The starting design was a 79-residue minibinder, two helices joined by a long loop, set against a macro domain-containing protein from Eubacteriales.

Target sequence: MNIREEQKDLFVVPQGYYLAHCISGDYALGAGIAKQFVDVYNMRYKLHSQYPIPDGEKYAHVGKAILVDNVFNLVTKPRCFQKPTYETLYDALVDMRDYCEEYDIVKIAMPRIGCGLDRLEWDKVYDMLETVFYTTDIEILICTL

Starting binder: ERHELTARAFQRFLRFWRSIFEDRFNNGHSSPYYNPYDSDTDSDHDDDDDDHSSDSYSDFLKFFRRMLERAMERLRRRQ

Modelled complex:
Amino acid sequence: MNIREEQKDLFVVPQGYYLAHCISGDYALGAGIAKQFVDVYNMRYKLHSQYPIPDGEKYAHVGKAILVDNVFNLVTKPRCFQKPTYETLYDALVDMRDYCEEYDIVKIAMPRIGCGLDRLEWDKVYDMLETVFYTTDIEILICTL
Amino acid sequence: ERHELTARAFQRFLRFWRSIFEDRFNNGHSSPYYNPYDSDTDSDHDDDDDDHSSDSYSDFLKFFRRMLERAMERLRRRQ
């Protein structure tokens, strides 16, 4: 794997990249970069339409990567007001990796996931990305402002 | 070479989670009253949500075992 960081708008990365960002299992997408995914992709509607929350449940399963279009929605917490853990982010990243290996996805772009509003430390999340993707040929582009 | 790569990947896995565990242990997750289910914990509700001394450590061990099982399953599939 190859991880690099660039000062770049995530929404203008070249064709051929899949995107990744974190969401809550209630599909709120109301804060941070998730609002741009709503504006650009209509992501909240598509999540509810294509991956409805199971009957009798309050949120989608935490620790999963949900692919819509070319966007991996990493479910790292149950509801929007909660916080992820390193465990839930790790689970979602492993799920995404497994999908990428099965479908020959080799280029992923993402923000500094889990940081800022989610309060995980970037040095730990960076180490996590290296750990999860170590055995893969996947290129990871970290887009910063 | 395949075996050496697998061993290195496993060593990175252990090193990473040791680092997380050490940070968690050093940064005050030893308190039995710290509850990651904070949607209900700001109230005075006192349900049995496992405020015992083993809660955070036990949850980590369950997670670690599950991750280890996933790694072994992935290795089996790649044979």
């Amino acid at each position: 794997m190859n991880i690099r960081e660039e000062q770049k708008d995530l929404f203008v990365v070249p064709q051929g990249y899949y995107l990744a960002h974190c969401i809550s299992g209630d599909y709120a997408l109301g804060a941070g970069i998730a609002k741009q995914f709503v504006d650009v992709y209509n992501m909240r509607y598509k999540l509810h339409s294509q991956y409805p929350i199971p009957d009798g449940e309050k949120y989608a399963h935490v620790g999963k990567a949900i692919l819509v279009d070319n966007v991996f929605n990493l479910v790292t917490k149950p509801r929007c007001f909660q916080k992820p853990t390193y465990e839930t982010l790790y689970d979602a990243l492993v799920d995404m990796r497994d999908y990428c290996e099965e479908y020959d996805i080799v280029k992923i772009a993402m923000p500094r996931i889990g940081c800022g509003l989610d309060r995980l430390e970037w040095d730990k999340v960076y180490d996590m990305l290296e750990t999860v993707f170590y055995t893969t040929d996947i290129e990871i582009l970290i887009c910063t402002l | 070479e395949r075996h050496e790569l697998t061993a290195r990947a496993f060593q990175r896995f252990l090193r990473f989670w040791r680092s997380i565990f050490e940070d968690r242990f050093n940064n005050g997750h030893s308190s039995p009253y710290y509850n990651p289910y904070d949607s209900d914990t700001d109230s005075d509700h006192d349900d049995d949500d496992d405020d015992h001394s083993s809660d955070s450590y036990s949850d980590f061990l369950k997670f670690f075992r599950r991750m280890l099982e996933r790694a072994m399953e992935r290795l089996r599939r790649r044979q």

The binder's first helix laid Leu5, Arg8, Ala9 and Arg12 against the target's Tyr134, then Phe13, Phe16, Trp17 and Ile20 across a patch that included the target's Tyr86, Tyr90 and Met128. Its second helix added more packing and a row of arginines facing the target's Asp91 and Glu101. All structures and binding outcomes here were predicted by computer, and none was measured. Each mutant was built on, and compared with, the best design so far, called the template.

The first mutant had methionine in place of Arg74, which made a salt bridge to the target's Glu101 and a hydrogen bond to its Thr135, while lying against its like-charged Arg97. Binding was predicted to persist about unchanged, so the template stayed. Met74 kept only the packing on Arg97. Relief from repulsion, along with new contacts such as one from the binder's Arg77 to the target's Asp98, may have offset the lost bonds.

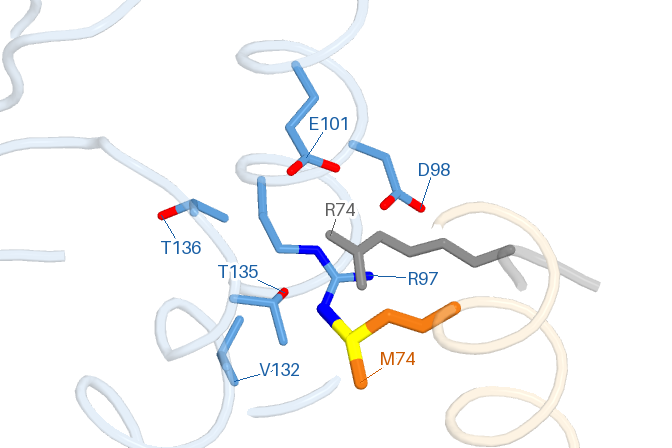
Methionine in place of Arg74 near the target's Arg97, Glu101 and Thr135, with the old side chain gray, the new one orange and target residues blue. Dashes in these pictures mark polar contacts in a single prediction; the text counts only contacts that most of the models share.

Next came lysine in place of Arg66, a salt-bridge partner of the target's Asp91. If this mutation was introduced, the model said, binding would improve, and the mutant became the template. Lys66 kept the positive charge but had no stable contact with the target, so the contacts do not explain the gain.

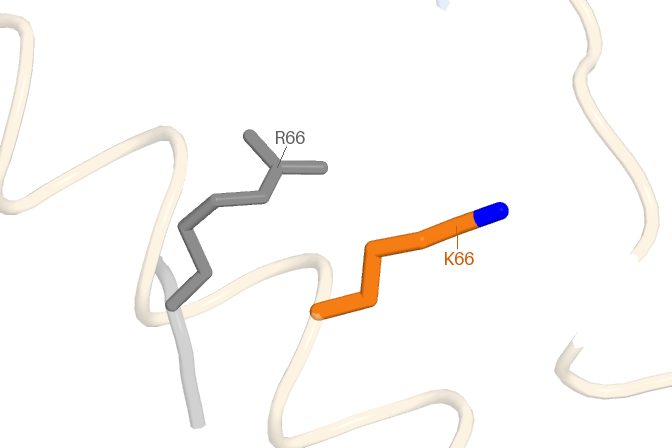
Lysine in place of Arg66, with no target residue near enough to draw.

One mutant combined histidine in place of Arg70, which also paired with the target's Asp91, and leucine in place of Arg77, which had no lasting contact in this template. Were the binder to take on both, the expected result would be a large loss of binding, and they were set aside. The model could not place this mutant reliably. Histidine is shorter and mostly uncharged, so losing the salt bridge is a plausible cause, though the two mutations cannot be separated.

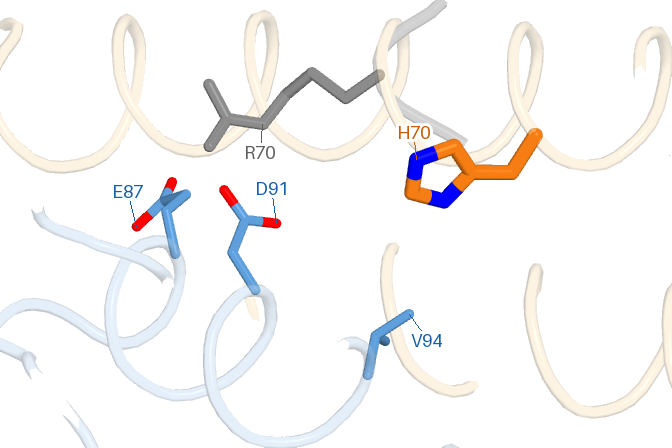
Histidine in place of Arg70, overlaid on the template's pose beside the target's Glu87, Asp91 and Val94.

Another pair was methionine in place of Arg24 and phenylalanine in place of Tyr37. The arginine had formed a salt bridge with the target's Glu87, and the loop tyrosine had packed against and hydrogen-bonded to its Asp91. Predicted affinity worsened sharply, and neither was kept. Both new side chains lost touch with the target, although the binder's Lys66 now reached Glu87. Each mutation removed a polar group that had engaged an acid, so either could have been responsible.

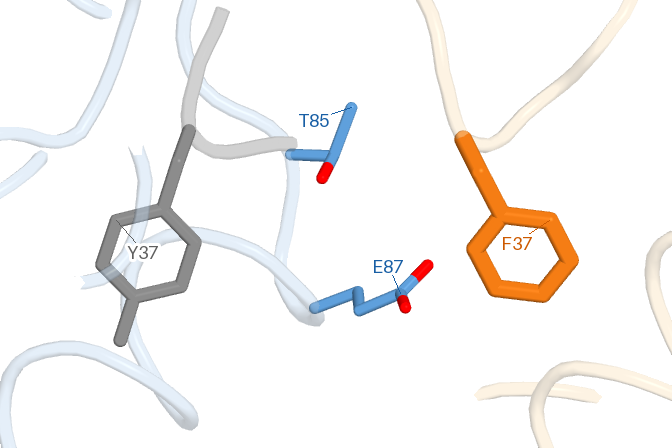
Phenylalanine in place of Tyr37, with the target's Thr85 and Glu87.

Serine in place of Arg24 then changed the partner of the target's Glu87 on its own. This mutant was modelled as a far worse binder than the template and was dropped. Ser24 made no steady contact, and the binder's Arg70 picked up Glu87 without rescuing the result. Since neither serine nor methionine held that contact, the position probably needs both reach and positive charge.

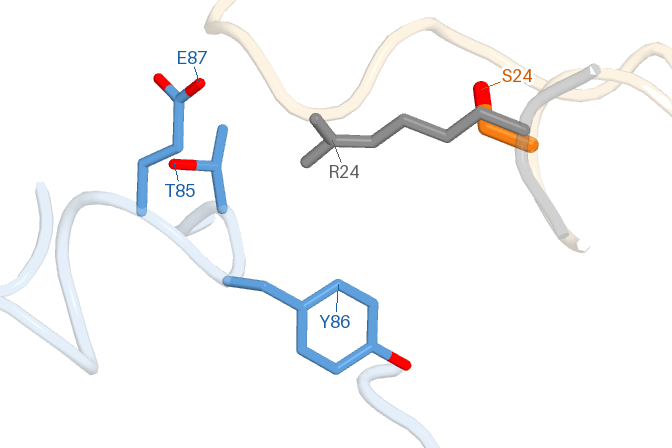
Serine in place of Arg24, with the target's Thr85, Tyr86 and Glu87.

Alanine in place of Met67 shortened a side chain that, in this template, rested on the target's Glu87. The model suggested that this enhanced recognition of the target, and it was carried forward. The binder shifted its pose: Ala67 and Phe16 both met the target's Tyr90, and the loop's Tyr34 and Pro36 reached the target's Gln82 and Pro78, while some other contacts fell away. Removing bulk may have let the binder settle more comfortably.

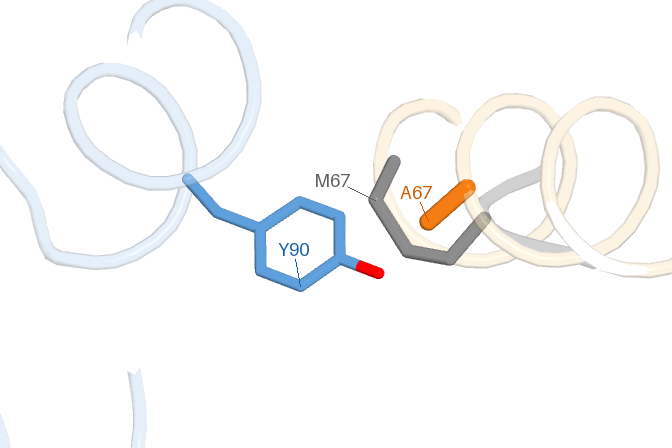
Alanine in place of Met67, with the target's Tyr90.

The next mutant carried glutamate in place of Asp23, which lay against the target's Lys124, and glutamine in place of Asp59, which had no regular partner. With both applied, binding was expected to strengthen, and this became the template. Glu23 formed a salt bridge with Lys124, while Gln59 stayed out of contact. The binder's Phe13, Trp17 and Ile20 also gained packing on the target's Thr131, Tyr86 and Lys124, respectively. Glutamate's extra carbon offers a tempting explanation, but neither mutation was tested alone.

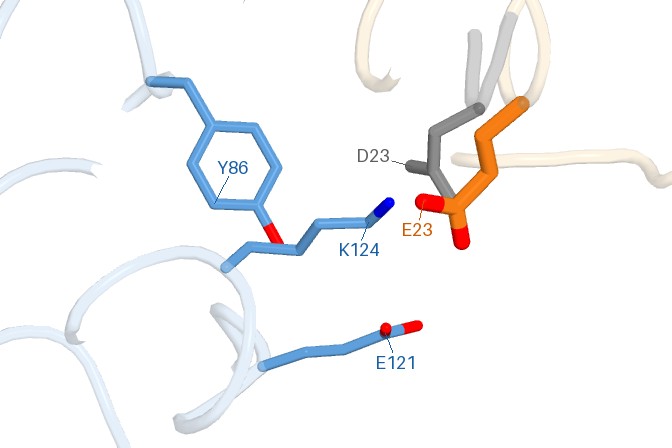
Glutamate in place of Asp23, with the target's Tyr86, Glu121 and Lys124.

Tryptophan in place of Arg8 came with lysine in place of Tyr33. Each old residue both packed against and hydrogen-bonded to a target side chain, Arg8 to Tyr134 and Tyr33 to Glu87. If these were introduced, predicted binding would stay about the same, so the template stood. Trp8 still leaned on Tyr134, while Lys33 found no steady partner. Apparently the two hydrogen bonds were dispensable, or the larger ring made up for them.

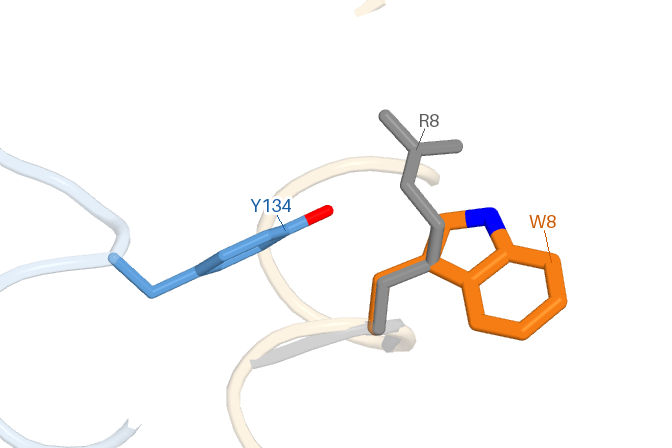
Tryptophan in place of Arg8, with the target's Tyr134.

Tyrosine in place of Arg12 and serine in place of Glu23 changed the residues that formed salt bridges with the target's Glu130 and Lys124, respectively. Arg12 also rested on the target's Tyr134. The computed result was a large loss of binding, and the pair was discarded. Tyr12 packed on the target's Glu130, Thr131 and Tyr134 and hydrogen-bonded to Thr131 through a backbone group, but Ser23 only grazed Lys124. The binder's Arg15 took over the bridge to Glu130. The added contacts seemingly could not replace the original charge pairs, though the share of each mutation is unknown.

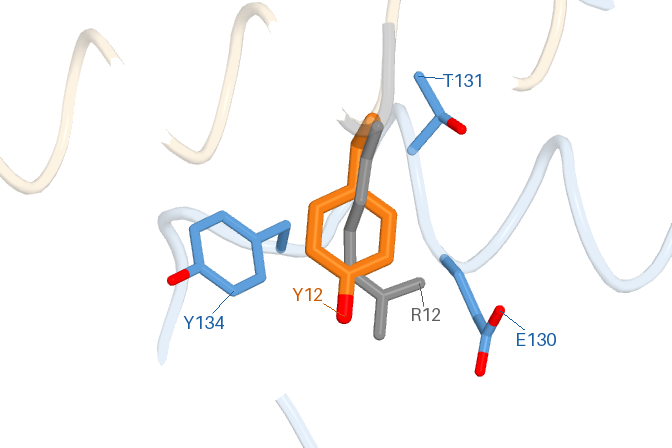
Tyrosine in place of Arg12, with the target's Glu130, Thr131 and Tyr134.

Asparagine in place of Phe16 was tried with tyrosine in place of Arg74. The phenylalanine sat on the target's Asp127 and Met128, and the arginine touched its Arg97, Glu101 and Thr135. Predicted affinity fell steeply, and the template was retained. No trustworthy pose emerged. Position 74 had tolerated methionine earlier, which casts suspicion on the small polar residue at 16, although a bulky tyrosine could have caused trouble of its own.

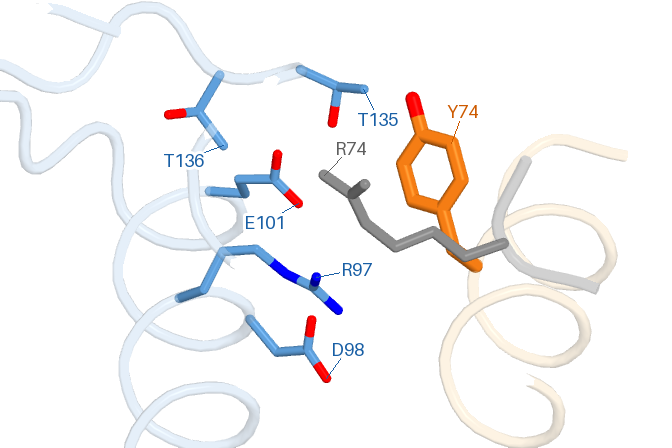
Tyrosine in place of Arg74, overlaid on the template's pose near the target's Arg97, Glu101 and Thr135.

In the loop, lysine in place of Tyr33 returned, now with glutamine in place of Tyr34. Tyr33 engaged the target's Glu87, whereas Tyr34 just brushed its Thr85. The mutant was predicted to bind about as well as the template and was not adopted. Neither new residue held a contact, and the binder's Pro36 and Tyr37 lost some packing. This stretch of loop seemed to contribute little.

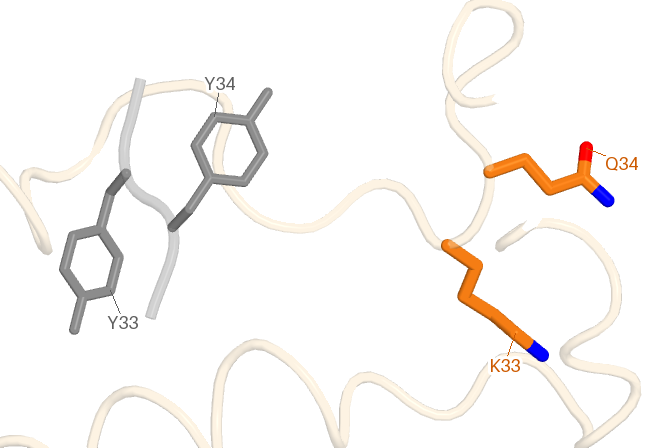
Lysine in place of Tyr33 and glutamine in place of Tyr34, with no target residue near enough to draw.

Leucine in place of Phe16 put a smaller hydrophobic group where the ring met the target's Asp127 and Met128. The model suggested that this severely hindered recognition, and it was rejected. With no dependable pose there were no new contacts to inspect. Being hydrophobic was apparently not enough, and the site may need the ring's size and flat face.

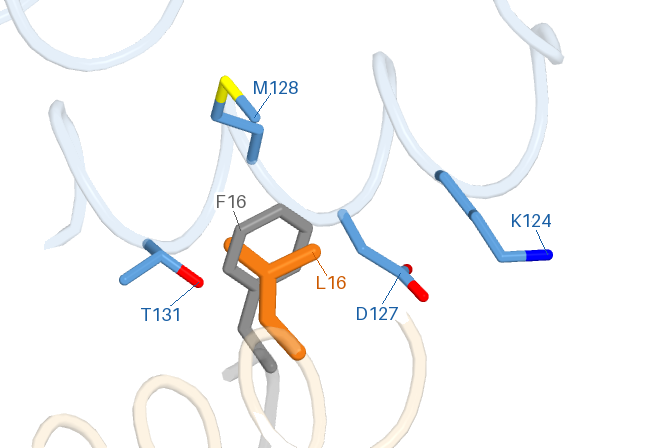
Leucine in place of Phe16, with the target's Lys124, Asp127, Met128 and Thr131.

Aspartate in place of Arg70 reversed the charge opposite the target's Asp91. With this applied, binding was expected to weaken, and the template stayed. Asp70 found a salt bridge with the target's Arg97 but sat near its like-charged Asp98, and the binder's Phe13, Trp17 and Ile20 each lost some packing. Together with the histidine mutant, this suggests that the position does best with a positive charge that can reach Asp91.

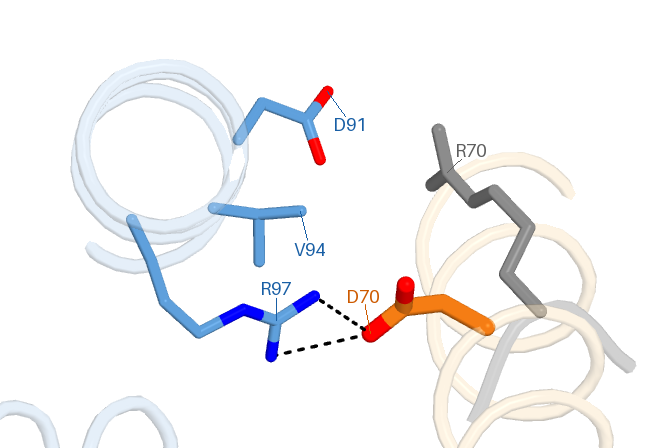
Aspartate in place of Arg70, with the target's Asp91, Val94 and Arg97.

Serine in place of His29 altered a loop residue with no consistent target contact. If it was introduced, modelled binding would stay about the same, and it was not carried forward. Ser29 made no contact either, which probably explains the indifference. The binder's Arg8 lost its hydrogen bond to the target's Tyr134, again at no evident cost.

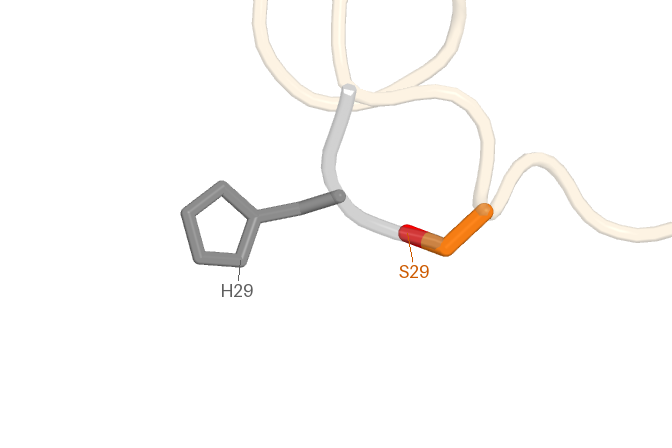
Serine in place of His29, with no target residue near enough to draw.

Leucine in place of Ala71 enlarged a second-helix residue that did not regularly touch the target. Were the binder to take it on, the model foresaw essentially no change in binding, so the template remained. Leu71 also stayed clear of the target, and a few contacts moved elsewhere. The extra bulk presumably had room but nothing on the target to grip.

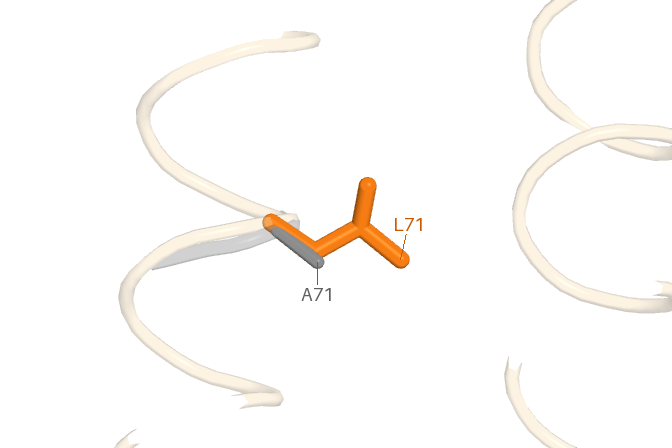
Leucine in place of Ala71, with no target residue near enough to draw.

Lysine in place of Phe16 brought a positive charge to the position packed on the target's Asp127 and Met128. Predicted affinity worsened greatly, and the mutation was dropped. The model again found no reliable pose, despite the nearby acid as a possible partner. Like asparagine and leucine, lysine lacks a broad aromatic surface, which is likely what this site required.

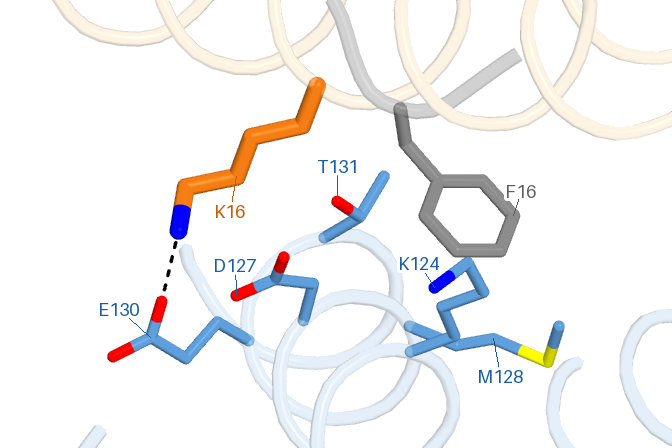
Lysine in place of Phe16, with the target's Lys124, Asp127, Met128, Glu130 and Thr131.

The best design overall carried lysine in place of Arg66, alanine in place of Met67, glutamate in place of Asp23 and glutamine in place of Asp59. It was predicted to bind far better than the starting design, with a confidently modelled interface. Of the four new residues, only Glu23 held a steady target contact in that structure.

Final binder: ERHELTARAFQRFLRFWRSIFEERFNNGHSSPYYNPYDSDTDSDHDDDDDDHSSDSYSQFLKFFRKALERAMERLRRRQ

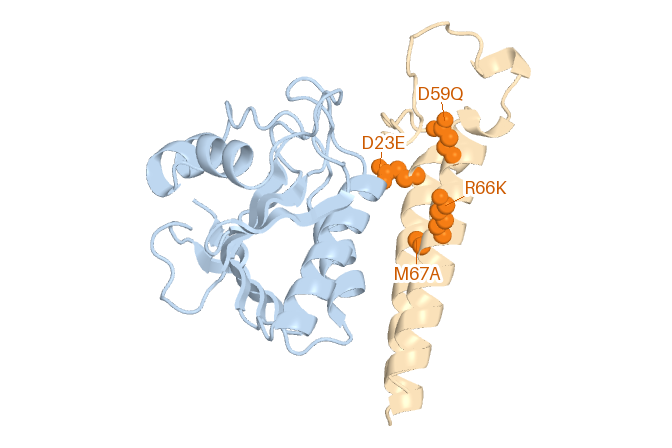
The final complex, with the target pale blue, the binder pale orange and the side chains that differ from the start as orange spheres.

Against this target, the predictions favor a hydrophobic first-helix face bordered by matched charges. The clearest preferences are for the binder's Phe16 on the target's Asp127 and Met128, Arg24 at its Glu87, and Arg70 at its Asp91. They also favor the binder's Glu23 opposite the target's Lys124 and Arg12 opposite its Glu130, though that evidence comes from paired mutations. The binder's Phe13, Trp17, Ile20 and Phe63 cover the target's Tyr86 and Tyr90 in the model, but were never varied.

On the binder's second helix, the predictions prefer small alanine to methionine at 67 and lysine to arginine at 66. They leave some freedom at binder positions 8, 29, 33, 34, 71 and 74. What they advise against is trading the ring at 16 for an aliphatic, polar or charged side chain, or giving up the long, charged side chains that reach the target's Glu87 and Asp91.